# Designing a minibinder against an IS200/IS605 family transposase from Chitinophagaceae

Target sequence: MSDTCIRAHFHMVYAVKYRAALIAPAWQGRLHQYSIGLIEEHGHDVLALNSMPDHLHVLLRYNINETIPHLMQHLKRDTSRWINAQGFVRGKFAWQVGYGGFVVEPFRIDTVVKYIRNQEEHHRKKTMRQEIKLLVEREGIPYDPRYGFQEPE

Starting binder sequence: DDELVDDLYKLDDPGMPLASFVELLRRAKRVLPPDDFADLMREVEEAHGPHNPDYAEAQKRVIAE

Predicted starting complex, target first:
């Protein structure tokens, strides 16, 4: 039988509902560690993970035994349950429906790791919508501003 | 309803059977305040609308009910 050799890396982006800036520095690191643990329990390798107050980036080496939608469903459910159980926010924390997912070529992994780790610097100059636009256009996909992460308003 | 909120994350799955998608949206309409349901419908349209015409049509139907 032939050997199976599949390696895929995904840069995932997902946002807090309403783009509310709820992820505070005081518990951000705990969210990162909890999220990494969940993703790795699902069998994926986390190469980088970071957040801004209203969204989160992760670069993972994808496990082909699970679909991306299944991972996202469970990751959002379990992290939102955990955030709410800790009492980190006033009211209820939830993630927005939808996510971005972008394949990363092996030679670009280090570049994407650096990009994710420097999120605060990148967002001094760009909004999340501007960031998504750039990521989509990099993939050669026409950007439609009517469809994308919901802006706070 | 904590069970509804957990189930709403299933909306990230574009492979959800259409009947399951419709029933989930109907549950959301019954349980959520109208403004929250409207917000959810915008999110669902943004996530799926360009890519899944059957979901888009079903979503319009549920909204009109």
């Amino acid at each position: 039988m032939s050997d199976t050799c599949i390696r895929a890396h995904f840069h995932m982006v997902y946002a807090v509902k309403y783009r509310a800036a709820l992820i505070a520095p005081a518990w951000q690191g705990r969210l990162h560690q909890y999220s990494i643990g969940l993703i790795e329990e699902h069998g994926h390798d986390v190469l980088a993970l970071n957040s801004m107050p209203d969204h989160l980036h992760v670069l993972l080496r994808y496990n082909i035994n699970e679909t991306i939608p299944h991972l996202m469903q469970h990751l959002k459910r379990d992290t939102s349950r955990w955030i709410n159980a800790q009492g980190f926010v006033r009211g209820k924390f939830a993630w927005q429906v939808g996510y971005g997912g972008f394949v990363v070529e092996p030679f670009r992994i280090d570049t994407v790791v650096k990009y994710i780790r420097n999120q605060e610097e990148h967002h001094r100059k760009k909004t999340m919508r501007q960031e998504i636009k750039l990521l989509v256009e990099r993939e050669g996909i026409p950007y439609d501003p009517r469809y994308g992460f919901q802006e706070p308003e | 309803d904590d069970e509804l909120v957990d189930d709403l994350y299933k909306l990230d799955d574009p492979g959800m059977p259409l009947a399951s998608f419709v029933e989930l949206l109907r549950r959301a309409k019954r349980v959520l305040p109208p403004d929250d349901f409207a917000d959810l419908m915008r999110e669902v349209e943004e996530a799926h609308g360009p890519h899944n015409p059957d979901y888009a049509e079903a979503q319009k139907r549920v909204i009109a009910e």

All structures and binding effects described here are computed predictions, not measurements.

## Mutant 1

What do Val44→Leu and Glu46→Arg in the binder's helix 3 do, along with Asp54→Asn in helix 4?

Result: Predicted binding is essentially unchanged, so the starting sequence remains the working design. Arg46 lies against target Tyr147, Gly148 and Gln150, trading a hydrogen bond to the Gln150 backbone for one between its own backbone and Gly148. Leu44 only grazes target Val97, where valine packed, and position 54 stays off the interface.

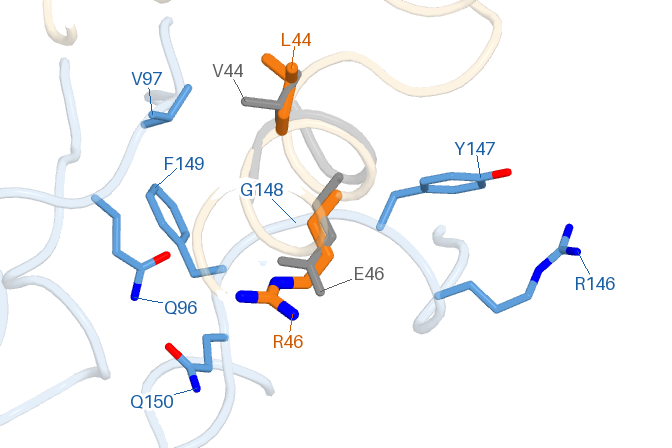
Glu46→Arg and Val44→Leu near target Val97 and Tyr147–Gln150, with old side chains gray, new ones orange and target residues blue. Each close-up shows one of several predicted models, with close polar atoms joined by dashes; the text counts only contacts that most of the models share.

## Mutant 2

How does the binder respond to Val31→Glu in helix 2 and Glu46→Phe in helix 3?

Result: The pair is predicted to stabilize the complex and enters the working design. Phe46 gives up glutamate's hydrogen bond to the target Gln150 backbone and packs against target Arg146 and Phe149, plausible partners for an aromatic ring. Glu31 makes no lasting target contact, but an indirect contribution cannot be excluded.

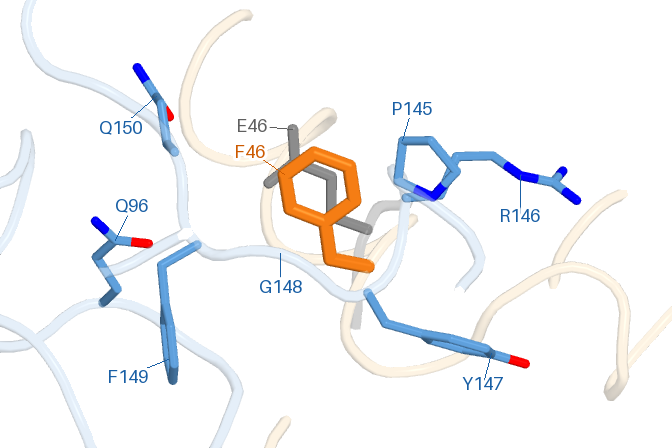
Glu46→Phe beside target Arg146 and Phe149.

## Mutant 3

What follows from Asp6→Val in helix 1, with Glu45→Tyr and Phe46→Ile in helix 3?

Result: This mutant is a poorer predicted binder and is set aside. Val6 still touches target Arg77 and Arg81 but, being uncharged, loses the salt bridge to Arg81. Ile46 shifts from target Arg146 and Phe149 to Tyr147 and Gly148, while Tyr45 stays clear. Either altered contact could be responsible.

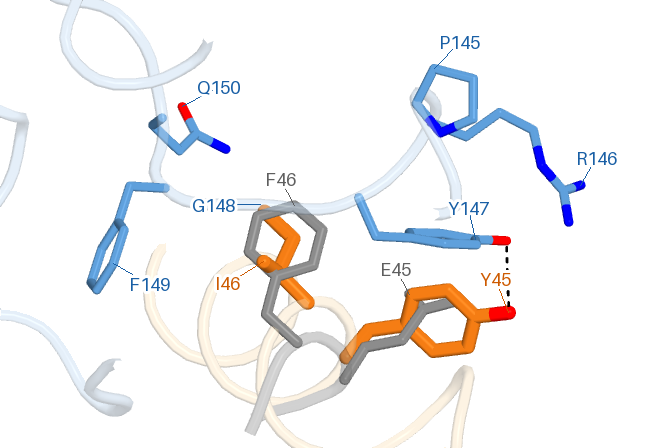
Phe46→Ile and Glu45→Tyr with target Pro145–Gln150.

## Mutant 4

What about Asp13→Leu in the loop after helix 1, plus Glu43→Thr and Ala47→Thr in helix 3?

Result: The calculation strongly disfavors them. Short, neutral Thr43 touches target Val97 but loses glutamate's salt bridge to target Lys17 and hydrogen bond to the Val97 backbone, a likely cost. Leu13 extends its packing from target Pro69 to His70 and Gln73, evidently without compensating, and Thr47 has no steady partner.

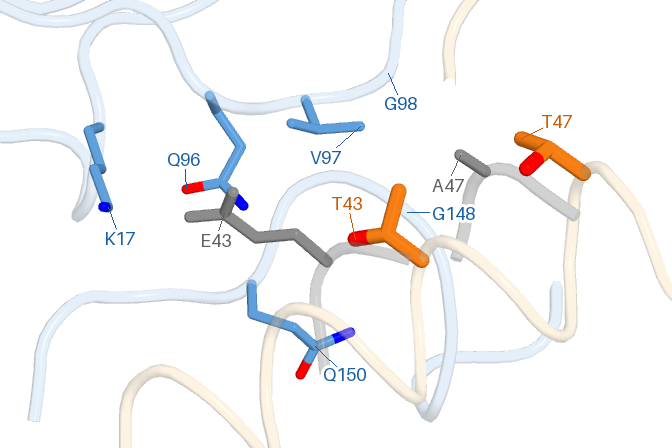
Glu43→Thr and Ala47→Thr near target Lys17, Gln96 and Val97.

## Mutant 5

How do Asp6→Tyr, Tyr9→Ile and Asp12→Val, all in helix 1, affect the design?

Result: They are expected to hurt badly, and no reliable binding pose emerges. In the working design, Tyr9 nestles among target Gln73, Lys76, Arg77, Ser80 and Trp95, hydrogen bonding to Ser80 and the Trp95 backbone. Asp6 and Asp12 form salt bridges with target Arg81 and Lys76, respectively. The new side chains can reproduce neither those charge pairs nor Tyr9's hydroxyl.

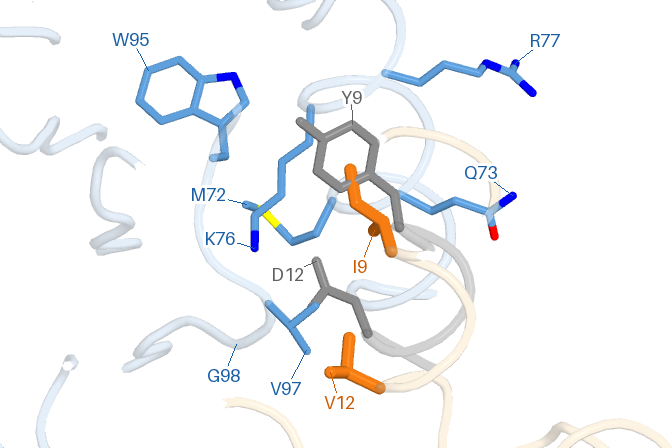
Tyr9→Ile and Asp12→Val, overlaid on the earlier pose, near target Lys76, Arg77 and Trp95.

## Mutant 6

What happens with Asp2→Asn in helix 1 and Glu43→Arg and Phe46→Leu in helix 3?

Result: The combination is predicted to destabilize the complex. Asn2 loses the salt bridge to target Lys92. Arg43 finds a hydrogen bond to target Gln150 but forfeits the links to Lys17 and the Val97 backbone, and Leu46 rests on target Tyr147. Removing acids that face lysines probably contributes.

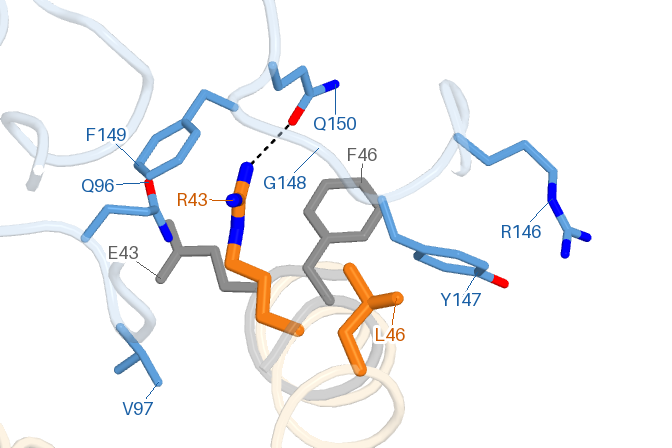
Glu43→Arg and Phe46→Leu near target Gln96, Tyr147 and Gln150.

## Mutant 7

How does the design fare with Glu43→Met and Phe46→Trp in helix 3 and His51→Lys in the following loop?

Result: It becomes a much poorer predicted binder. Met43 packs along target Gln96, Val97, Gly98 and Phe149 but makes neither glutamate's salt bridge nor its hydrogen bond. Trp46 moves to target Tyr147 and Gly148, and Lys51 loses histidine's contact with Tyr147. Broader packing at position 43 seems unable to offset these changes.

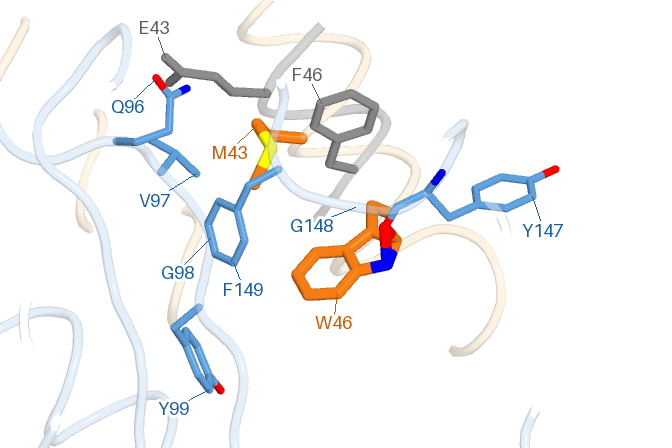
Glu43→Met and Phe46→Trp with target Gln96–Gly98 and Tyr147–Phe149.

## Mutant 8

What is the effect of Asp2→Gln, Asp6→Glu and Leu11→Asn in helix 1?

Result: A large destabilization is predicted, and the binder cannot be placed with confidence. Gln2 lacks the charge that paired with target Lys92, and polar Asn11 replaces a leucine that packed on target Val97. Glu6 keeps its charge, though its extra length may suit target Arg81 less well.

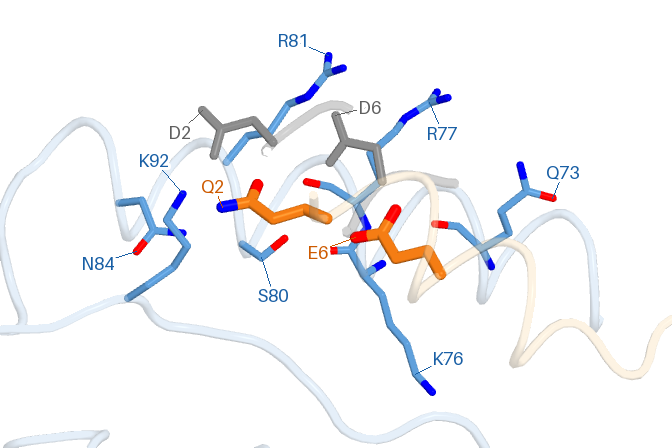
Asp6→Glu and Asp2→Gln, superimposed on the earlier pose, near target Arg77, Arg81 and Lys92.

## Mutant 9

What comes of Tyr9→Phe in helix 1 with Leu40→Trp and Glu43→Tyr in helix 3?

Result: This set is strongly disfavored by the calculation, leaving the pose uncertain. Phe9 keeps the ring but lacks the hydroxyl for hydrogen bonding near target Ser80 and Trp95. Tyr43 removes the charge facing target Lys17, and Trp40 adds bulk where leucine just brushed Lys17 and Val97. Both helices change, so the cause is unresolved.

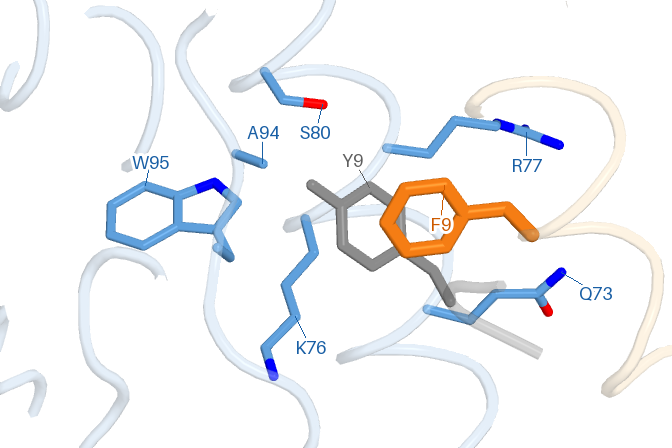
Tyr9→Phe near target Ser80 and Trp95.

## Mutant 10

What do Leu40→Asn and Glu43→Asn in helix 3 do, together with Pro50→Ala in the next loop?

Result: They are expected to hurt considerably. Asn43 stays against target Gln96 and Val97 but loses the Lys17 salt bridge and the Val97 hydrogen bond. Ala50 drops proline's contact with target Arg146, while Asn40 remains peripheral. Binder Asp36 now pairs with Lys17, apparently an insufficient substitute.

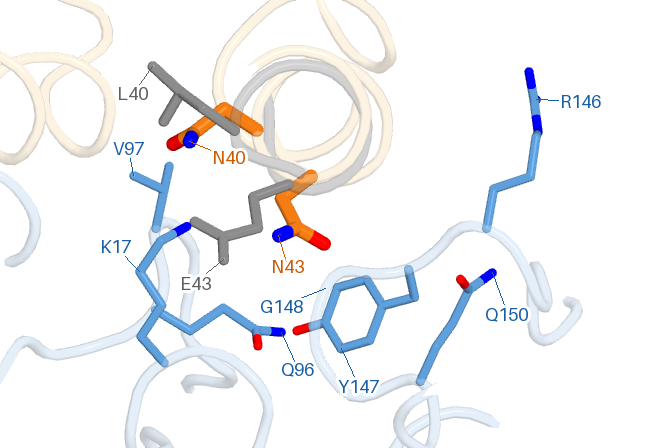
Glu43→Asn and Leu40→Asn near target Lys17, Gln96 and Val97.

## Mutant 11

What if Tyr9→Phe in helix 1 comes with the loop replacements Pro50→Ala and His51→Asn?

Result: The mutant is a far poorer predicted binder, with no trustworthy pose. Pro50 and His51 had rested on target Arg146 and Tyr147, respectively. Phe9 now accompanies a large loss even with binder Glu43 retained, which suggests that the hydroxyl matters, although the loop replacements may share the blame.

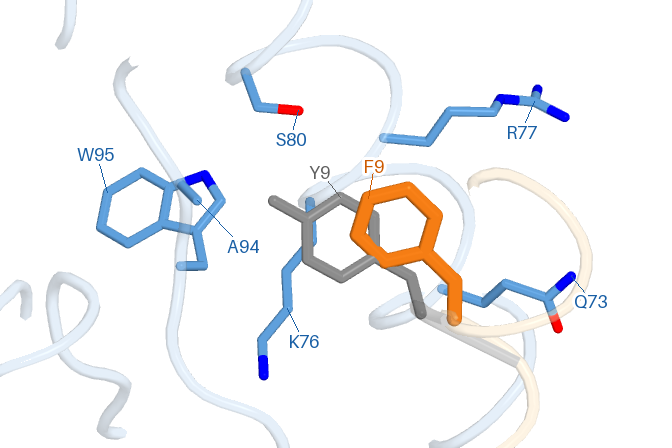
Tyr9→Phe among target Lys76, Arg77, Ser80 and Trp95.

## Mutant 12

How do Val5→Gln in helix 1 and Tyr55→Phe and Gln59→Arg in helix 4 compare with the working design?

Result: They are expected to help, and all are carried forward. Gln5 reaches target Lys92 and Ala94, where valine had no steady contact, perhaps because a longer polar side chain suits this surface. Binder Asp39 and Phe46 also gain contacts with target Gln150. Phe55 and Arg59 lie off the interface, but Gln5 cannot be credited alone.

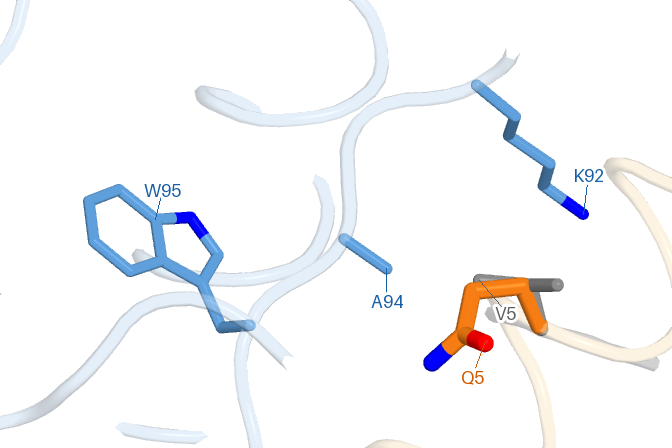
Val5→Gln beside target Lys92 and Ala94.

## Mutant 13

What follows from Asp12→Ser in helix 1, with Glu43→Asp and Phe46→Leu in helix 3?

Result: These replacements are predicted to destabilize the complex greatly. Ser12 loses the salt bridge to target Lys76 and the hydrogen bond to the Gly98 backbone. Asp43 hydrogen bonds to the backbone of target Val97 and Gly98 but no longer reaches Lys17, suggesting that length matters as well as charge. Leu46 shifts to target Gly148 and Phe149, and binder Tyr9 lets go of target Ser80.

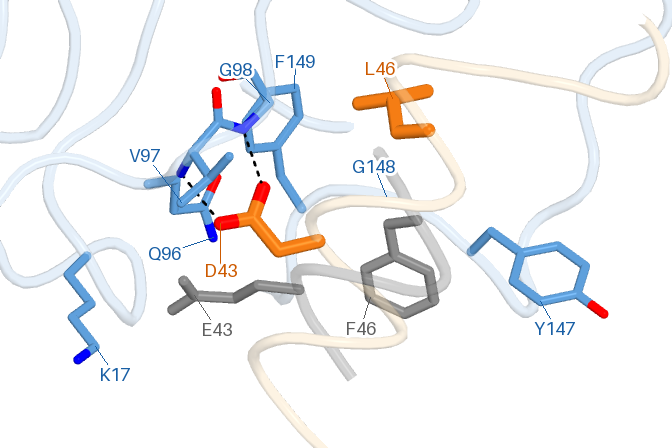
Glu43→Asp and Phe46→Leu near target Lys17, Val97, Gly98 and Phe149.

## Mutant 14

What about Gln5→Val and Asp12→Trp in helix 1, plus Arg42→His in helix 3?

Result: The calculation disfavors them heavily and finds no dependable pose. Trp12 puts a bulky neutral ring where a small acid engaged target Lys76 and Gly98, a plausible source of trouble. Val5 restores a residue that previously missed the target, and Arg42 had only skimmed target Gln150.

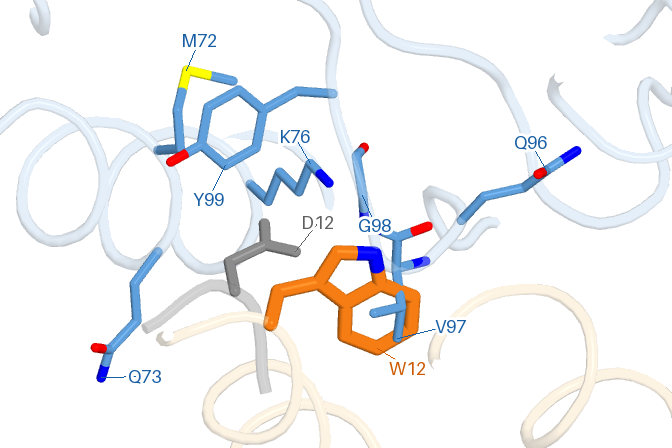
Asp12→Trp, overlaid on the earlier pose, near target Lys76, Gly98 and Tyr99.

## Mutant 15

How does the binder respond to Tyr9→Ile and Asp12→Ala in helix 1 and Asp36→Glu in helix 3?

Result: It is a much poorer predicted binder, and its placement is uncertain. Ile9 and Ala12 remove the polar groups that engaged target Ser80, Trp95, Lys76 and Gly98. Since small alanine also appears in a large loss, crowding alone is unlikely to explain the outcomes at position 12. Glu36 lengthens an acid that hydrogen bonded to target Tyr18.

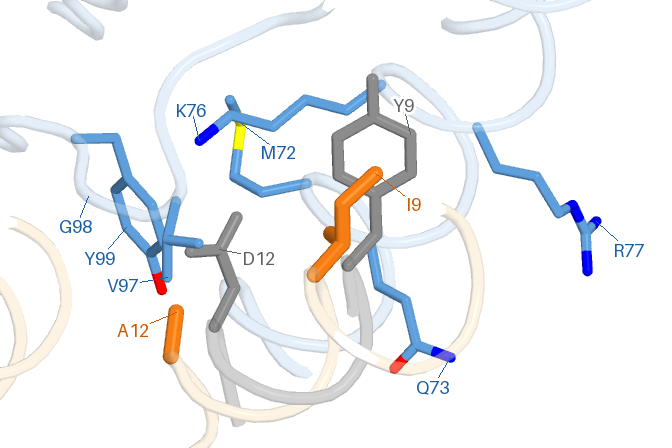
Tyr9→Ile and Asp12→Ala near target Lys76, Arg77 and Gly98.

## Mutant 16

What happens with Gln5→Trp in helix 1, Arg42→Gln in helix 3 and Gly49→Leu in the following loop?

Result: The set is expected to hurt and is not kept. Trp5 adds target Lys17 to its contacts with Lys92 and Ala94, Leu49 packs on target Tyr147, and Gln42 stays marginal. However, binder Pro50 loses Tyr147 and Phe46 loses Gln150. Replacing a flexible glycine may disturb the loop, but the contacts give no clear explanation.

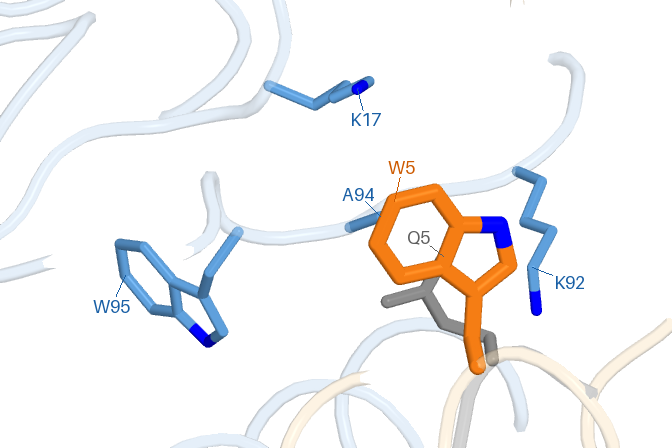
Gln5→Trp beside target Lys17, Lys92 and Ala94.

## Mutant 17

What do Phe21→Trp and Glu23→Arg in helix 2 do alongside Phe46→Arg in helix 3?

Result: Favored by the calculation, this mutant becomes the working design. Arg46 leaves target Arg146, packs on Tyr147 and Gln150, and forms a backbone-to-backbone hydrogen bond with Gly148. Binder Asp12, Asp39 and Val44 gain contacts with target Tyr99, Tyr18 and Val97, respectively, while some others lapse. Mutant 1 had similar Arg46 contacts without a net gain, so Trp21 and Arg23 may contribute despite lying off the interface.

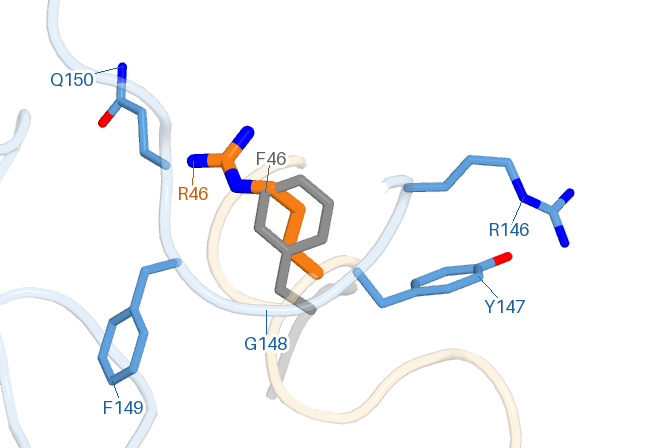
Phe46→Arg against target Tyr147, Gly148 and Gln150.

## Mutant 18

What comes of Tyr9→Lys and Leu11→Tyr in helix 1, with Asp13→Glu just beyond it?

Result: They are predicted to destabilize the complex severely, and no convincing pose is found. Lys9 swaps the hydrogen-bonding aromatic side chain for a positive charge near target Lys76 and Arg77, where repulsion is likely. Tyr11 and Glu13 enlarge residues that packed on target Val97 and Pro69.

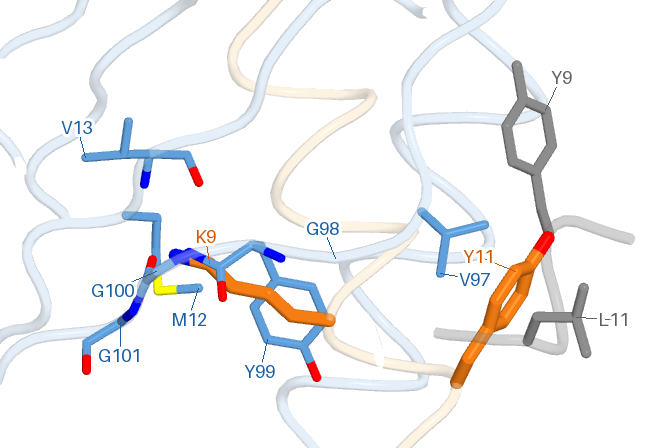
Tyr9→Lys and Leu11→Tyr, superimposed on the earlier pose, with target Val97–Gly101.

## Mutant 19

How do Asp39→Ser and Glu43→Tyr in helix 3 affect the design?

Result: They are expected to hurt greatly and are rejected. Ser39 loses the hydrogen bond and packing with target Tyr18. Tyr43 lies on target Val97 and Gly98 without glutamate's Lys17 salt bridge or Val97 hydrogen bond. The binder shifts and helix 1 sheds packing contacts, suggesting that these acids help position the whole protein.

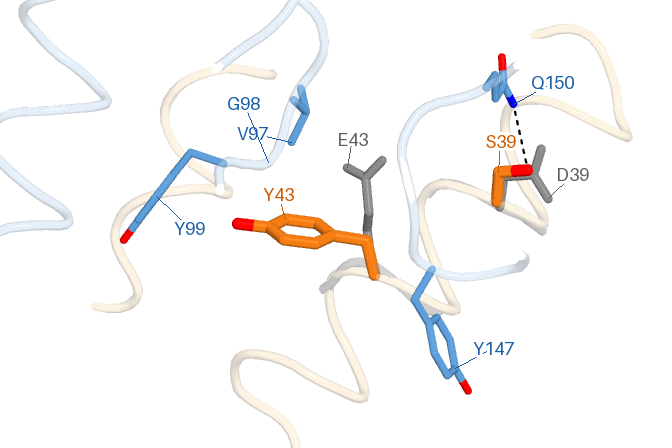
Glu43→Tyr and Asp39→Ser near target Val97 and Gly98, with the old binder overlaid on the new pose.

## The final design

Mutant 17 is the best overall, a far better predicted binder than the start, with a confidently modelled interface. It carries Val5→Gln, Phe21→Trp, Glu23→Arg, Val31→Glu, Glu46→Arg, Tyr55→Phe and Gln59→Arg.

Final binder sequence: DDELQDDLYKLDDPGMPLASWVRLLRRAKRELPPDDFADLMREVERAHGPHNPDFAEARKRVIAE

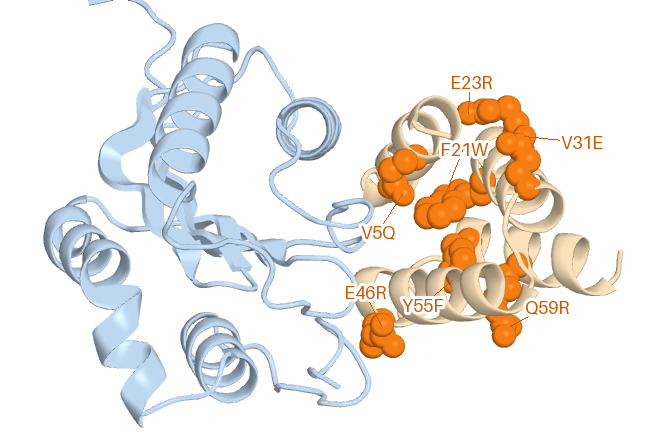
The final complex, with the target pale blue, the binder pale orange and side chains that differ from the start as orange spheres.

## What this target wants

The predictions favor a hydrogen-bonding aromatic residue flanked by acids in the binder's helix 1. Tyr9 engages target Ser80 and Trp95, while Asp2, Asp6 and Asp12 pair with target Lys92, Arg81 and Lys76. Hydrophobic Leu11 and helix 3's Val44 cover target Val97. Also in helix 3, Glu43 has the charge and length to link target Lys17 and the Val97 backbone, and Asp39 meets target Tyr18.

There is more room for change at the edges. Arginine and phenylalanine at binder position 46 each appear in a favored mutant, facing the target's Arg146–Gln150 loop, as does glutamine at position 5.

The calculations argue against replacing binder Tyr9, Asp12 or Glu43, and against trading salt bridges for extra packing. Because every mutant combines replacements, these preferences are inferred from recurring patterns.